Biochemist: The target is a YbhB/YbcL family Raf kinase inhibitor-like protein from the Bacteroidota/Chlorobiota group: MTDAPFAPAASIPPAYTCDGADVSPPLAWTAPPDGTESVIVVVDDPDAPGAGSFTHWVVYNLPPVVTTLPRDYRPAASRLTNTPPAPRAAVNDFGDRGYGGPCPPAGMEHRYLFSVYALDATLNLPDEAGPAQVVAAMMGHVLDKGVRAGTYQRDENASAARGTRGAQATT

The starting design is a 65-residue minibinder: LVGLARKGAEYLRENYPDFPEFKKAFEKMKKDFLKLAEDDEEKERLEKMFEEVLEKKKKEIEEQQ

Predicted starting complex, target first:
Amino acid sequence: MTDAPFAPAASIPPAYTCDGADVSPPLAWTAPPDGTESVIVVVDDPDAPGAGSFTHWVVYNLPPVVTTLPRDYRPAASRLTNTPPAPRAAVNDFGDRGYGGPCPPAGMEHRYLFSVYALDATLNLPDEAGPAQVVAAMMGHVLDKGVRAGTYQRDENASAARGTRGAQATT
Amino acid sequence: LVGLARKGAEYLRENYPDFPEFKKAFEKMKKDFLKLAEDDEEKERLEKMFEEVLEKKKKEIEEQQ
């Protein structure tokens, strides 16, 4: 990951978070090594509570010729190439397909890792595949990776209505 | 890297009830992630994480018997 709308370890603009439009940022990376058959983009929060990281976005089966993603990239709605298999988004750890932006607890700064992995194969996964299934399938195939870290911290007072702490009636 | 590796290792623990099959997949995943480590600190953190998951799996198998 060589380019994003934030400097390495810098604050992620609100447009790419739950406090803004909540869309994927434009991303770019260098050409992957020879033998690459597909690329995976992963966005995860290593600072989230629980076992392992919290995964915000996984896109798999990106063609190696594709070295950029536009703002608000949606594989089902946006075709970067006609090369089969088509790129796909996994179900993220919010339970939604595609990108869910940073939304840490109010007043707490989290890191968000924007990673790219070059694979020597394409992946064949069911429609409901989540991040763990993608990770398990990519093992043995990874040729290279790149990572860009960003940070995000919500105003302690700005987001009381956002439901990250609300007692919602159970239903 | 380490967070994503934990997610994969936990998936193996939860989805491979047979210990020999778990161990085979686990060792393969561990080897692959260690190759991706950028420095010795990250490699050490990966090794600790994988050991934690392995010990948890062993304990679960023992309690099922």

How does it sit on the target?

Structural biologist: Every structure and outcome here is a computed prediction rather than a laboratory measurement. On the binder's first helix, L4 rests against target V42, Y117 and V135, K7 reaches target D93, and Y11 lies along target A132, Q133 and A136. On its second helix, M29 and F33 meet target M139, while L36 covers target V142 and K145.

Biochemist: The first trial is R6L. Is it expected to enhance or reduce affinity?

Structural biologist: It is expected to do neither, so the starting design stays. Arginine and leucine both lean from the first helix against target A51 and G52, which suggests that this contact doesn't need a charge.

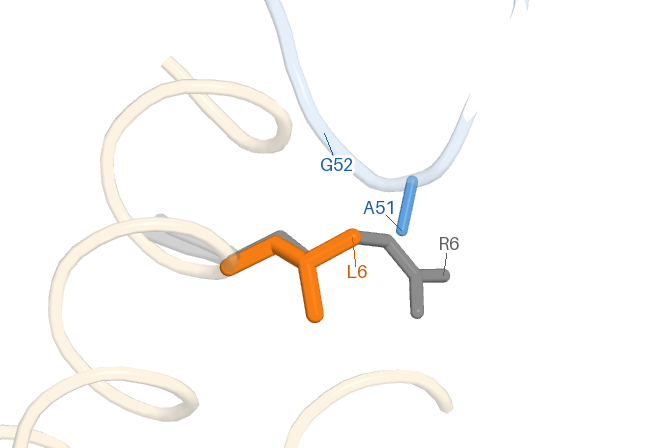
R6L beside target A51 and G52, with the old side chain gray, the new one orange and target residues blue. Each close-up shows one of several predicted models, with close polar atoms joined by dashes; the description keeps to bonds found in a majority of the models.

Biochemist: For K7Y, which way does binding move?

Structural biologist: Sharply downward, in the prediction. K7 forms a salt bridge with target D93, hydrogen-bonds to the backbone of target S53 and lies against target P131 and A132. Tyrosine cannot be placed reliably, probably because a bulky neutral ring is a poor replacement for a slender, positively charged chain.

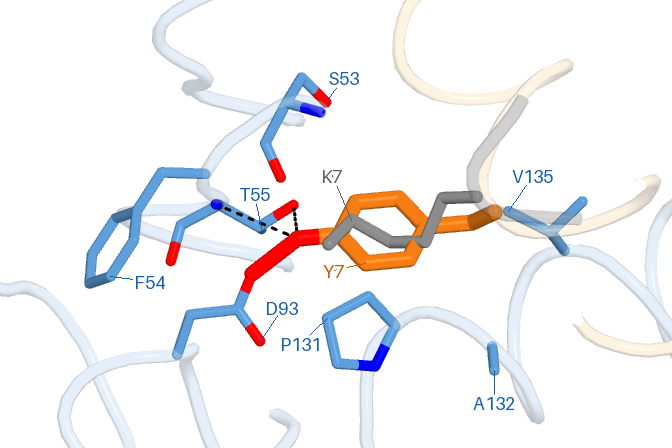
K7Y among target S53, D93, P131 and A132.

Biochemist: Up, down or flat after G3S?

Structural biologist: Predicted binding is down. Glycine, in the first helix, only grazes target G52 and S53. Serine hydrogen-bonds to target D44, touches target P46 and makes a backbone hydrogen bond with target S53. These added contacts don't explain the loss.

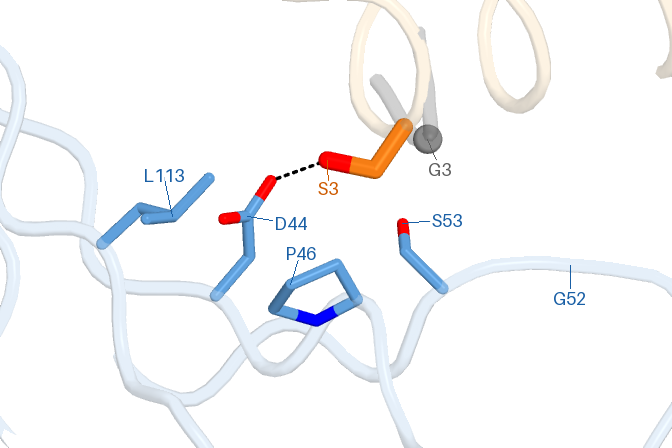
G3S near target D44, P46, G52 and S53.

Biochemist: What happens to affinity with E38L?

Structural biologist: It is predicted to fall. E38, in a binder loop, makes a salt bridge with target K145, which leucine hardly reaches. Losing the charge pair is the likely cost.

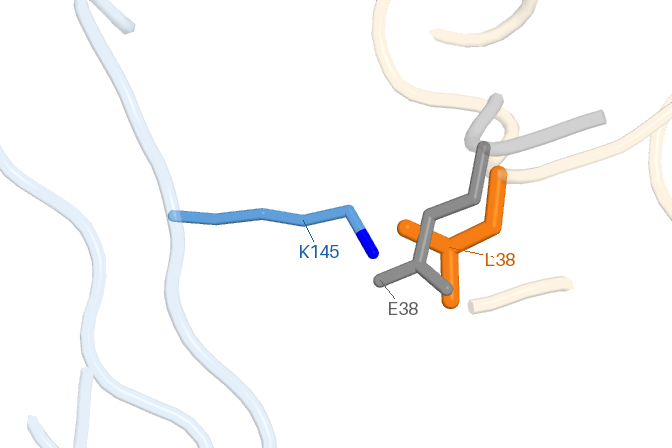
E38L beside target K145.

Biochemist: Is K7R expected to enhance or reduce affinity?

Structural biologist: To reduce it. Arginine keeps the salt bridge to target D93 and the contact with P131, but loses the target's S53 backbone and A132. Positive charge alone seems insufficient here.

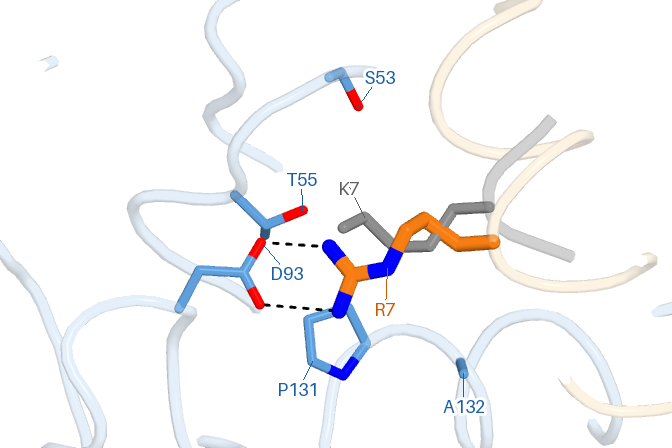
K7R with target S53, D93, P131 and A132.

Biochemist: In which direction does L1Q take binding?

Structural biologist: Upward: modelled binding improves, and this becomes the best design so far. At the binder's N-terminus, leucine simply rests on target K145. Glutamine keeps that contact and adds a hydrogen bond to target Y117, plausibly the source of the gain. Elsewhere, binder R6 trades contact with target G52 for a hydrogen bond to the A51 backbone, binder K28 meets target G140, and binder E38 loses its salt bridge.

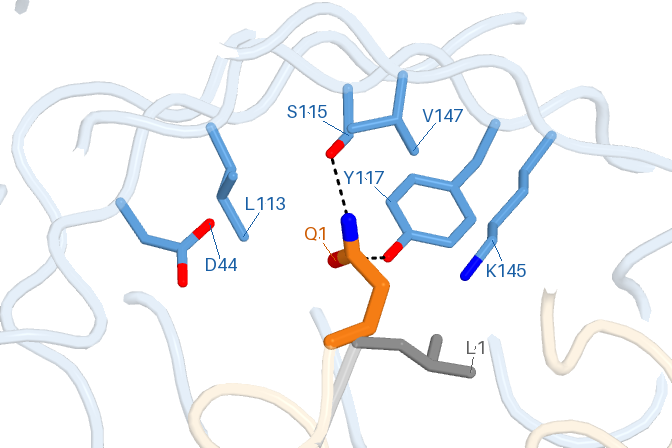
L1Q near target S115, Y117 and K145.

Biochemist: With Q1 carried forward, is binding up, down or flat after K7E?

Structural biologist: Far down, as computed. Glutamate has no dependable placement to replace lysine's bonds with target S53 and D93. It would bring a negative charge toward that aspartate, so repulsion probably contributes.

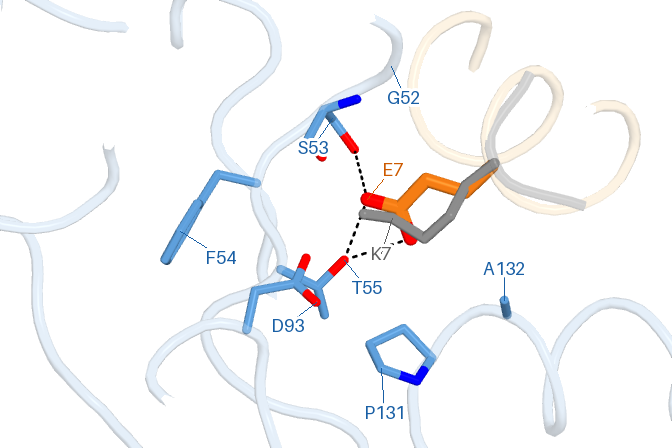
K7E among target S53, D93, P131 and A132.

Biochemist: What does E38D do to affinity?

Structural biologist: Predicted affinity holds steady, so E38 stays. The glutamate now only brushes target K145 and V147, and aspartate restores the salt bridge to K145. Regaining that pair evidently brings little in this background.

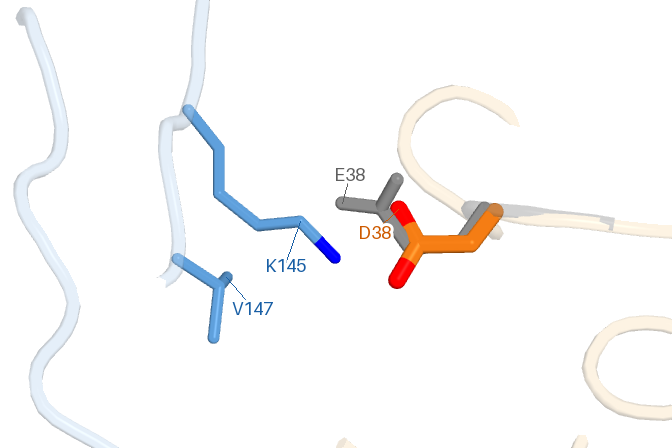
E38D beside target K145 and V147.

Biochemist: Should K28F enhance affinity or reduce it?

Structural biologist: It is expected to reduce it. K28, on the second helix, lies against target M139 and G140, whereas phenylalanine makes no lasting contact. The rigid ring may fit poorly against this target loop.

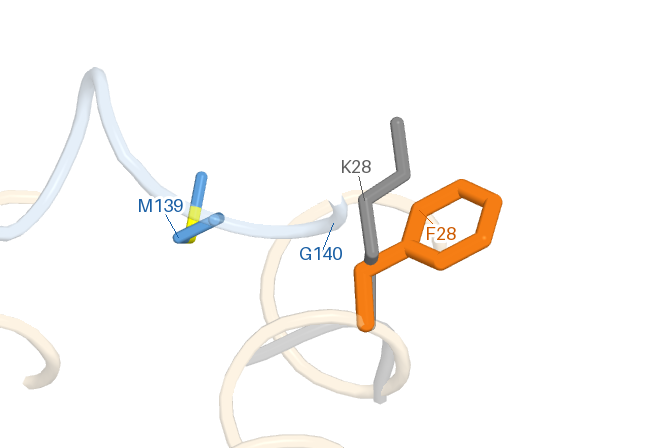
K28F near target M139 and G140.

Biochemist: Which way does binding go with K7R, now alongside Q1?

Structural biologist: Steeply downward, in the prediction. Arginine holds target D93 and A132 but gives up S53 and P131. Binder Q1 also loses its hydrogen bond to target Y117. Binder R6 gains contact with target G52, and binder E42 a salt bridge to target K145, apparently without compensating. Both arginine trials lose the S53 bond, suggesting that lysine's geometry matters.

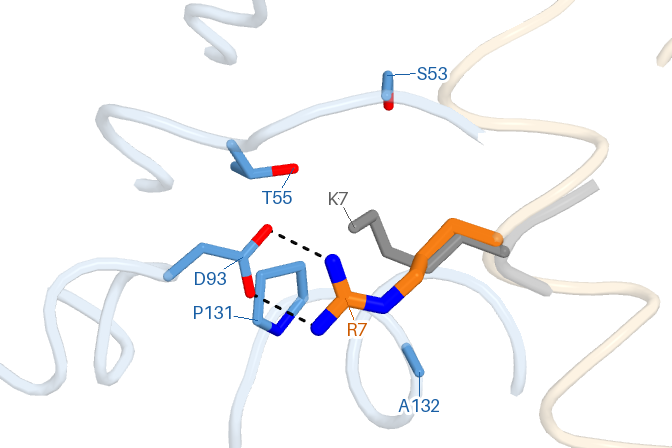
K7R in the Q1 background, with target S53, D93, P131 and A132.

Biochemist: Up, down or flat after Q1Y?

Structural biologist: Modelled binding is down. Tyrosine lies against target Y117 and K145 without glutamine's hydrogen bond. Binder R6 regains target G52 but loses its bond to A51, binder K28 leaves target G140, and binder L36 loses a backbone hydrogen bond to target K145. As with leucine, packing alone seems to serve position 1 less well.

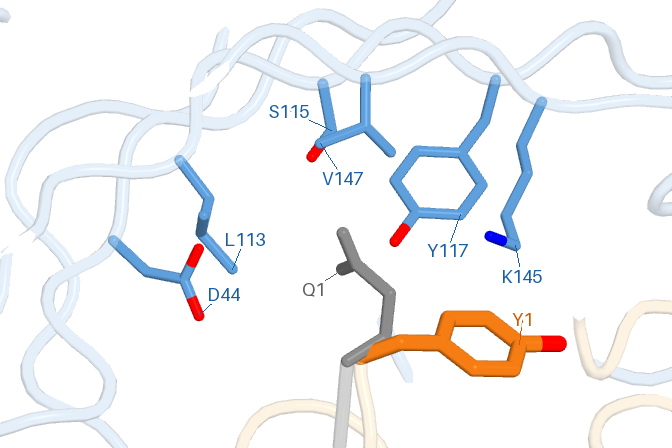
Q1Y near target S115, Y117 and K145.

Biochemist: What happens to affinity when L36K is introduced?

Structural biologist: It is predicted to fall a long way. L36, on the second helix, nestles against target V142, D144 and K145, with a backbone hydrogen bond to K145. Lysine's placement is uncertain. It probably spoils the nonpolar packing while putting a like charge beside the target's lysine.

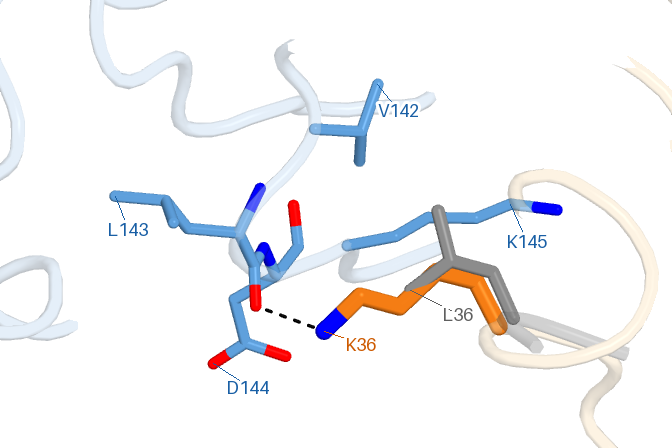
L36K beside target V142, D144 and K145.

Biochemist: Is K28E expected to be enhancing or reducing?

Structural biologist: Neither, by the prediction, and K28 stays. Glutamate only skims target M139 and G140, where lysine sits closer. Tolerating a reversal suggests that charge matters little at this position.

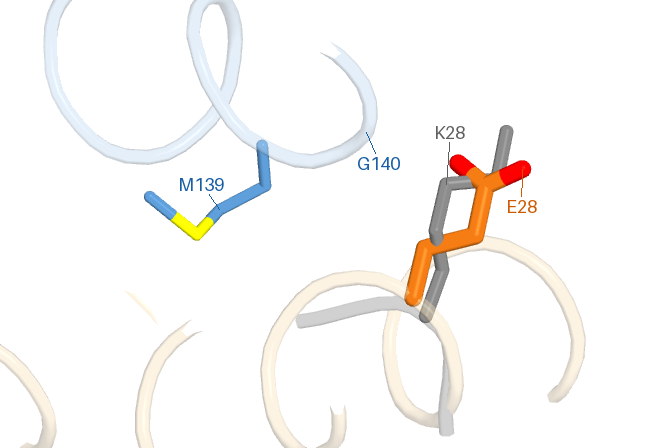
K28E near target M139 and G140.

Biochemist: For D32N, what is the direction of any change?

Structural biologist: Downward: computed binding weakens. D32, on the second helix, hydrogen-bonds to the backbone of target G140. Asparagine bonds to the backbones of target G140 and V142 and packs against both, so the contacts leave the decline unexplained.

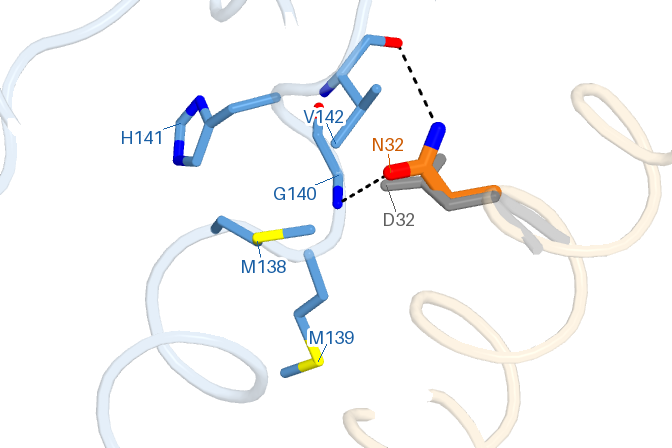
D32N along target M139, G140, H141 and V142.

Biochemist: Up, down or flat after L4E?

Structural biologist: Predicted binding is far down. L4 sits in the hydrophobic patch of target V42, Y117 and V135, and glutamate finds no reliable position. Burying a carboxylate there would likely cost it its hydration with little in return.

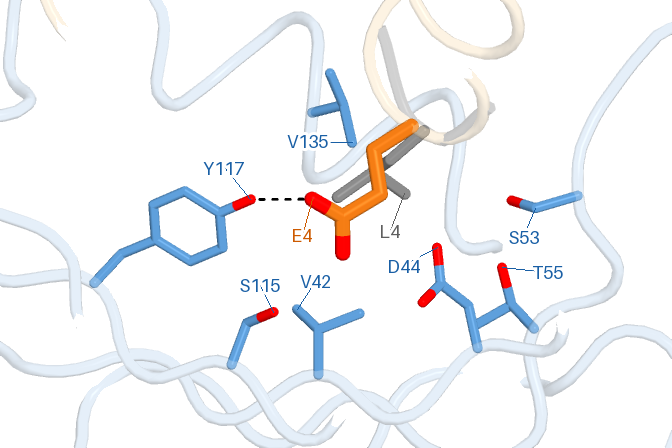
L4E among target V42, Y117 and V135.

Biochemist: What becomes of affinity with K35R?

Structural biologist: It is predicted to rise, and R35 joins Q1 in the best design so far. Lysine, on the second helix, scarcely reaches target V142, while arginine hydrogen-bonds to its backbone. The longer side chain and its guanidinium group probably bridge the gap.

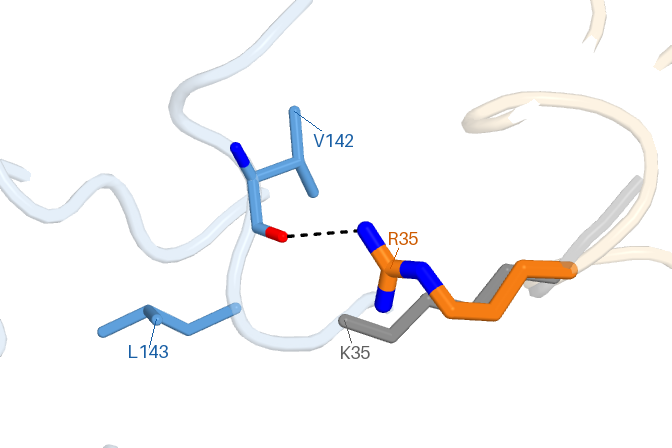
K35R beside target V142 and L143.

Biochemist: Is K28T expected to enhance or reduce affinity?

Structural biologist: To enhance it, so the substitution is kept. In this background lysine rests on target G140, whereas threonine settles against target M139. A compact side chain may suit that methionine better than lysine, glutamate or phenylalanine does.

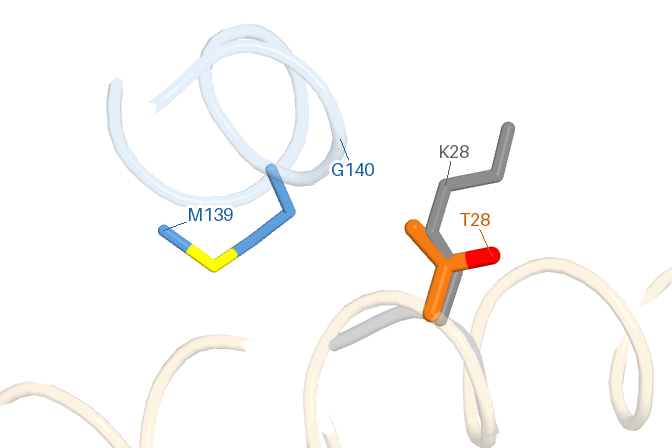
K28T near target M139 and G140.

Biochemist: Which design is best overall?

Structural biologist: The one carrying L1Q/K28T/K35R: QVGLARKGAEYLRENYPDFPEFKKAFETMKKDFLRLAEDDEEKERLEKMFEEVLEKKKKEIEEQQ

It is predicted to bind far better than the start, and its interface is modelled with confidence. Binder Q1 now hydrogen-bonds to both target S115 and Y117, and binder E38 again pairs with target K145.

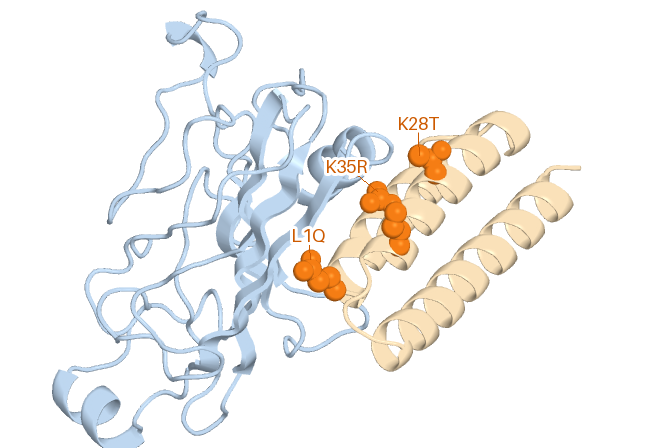
The final complex, with the target pale blue, the binder pale orange and side chains that differ from the start as orange spheres.

Biochemist: So what does this target want from a binder?

Structural biologist: The predictions favor leucines at binder positions 4 and 36 for nonpolar packing, and lysine at 7 to reach both target D93 and the S53 backbone. Binder Y11, M29 and F33 cover the target's surface from A132 to M139, though no trial tests them. Around this core, the predictions favor glutamine at 1 and arginine at 35 for hydrogen bonds, a compact threonine at 28, glycine at 3, aspartate at 32 and an acidic residue at 38.

They disfavor glutamate at 4, lysine at 36, aromatic rings at 1 or 28, and every tested replacement of K7, even arginine. Extra contacts are no guarantee, either: G3S and D32N both add hydrogen bonds, yet both lower predicted binding.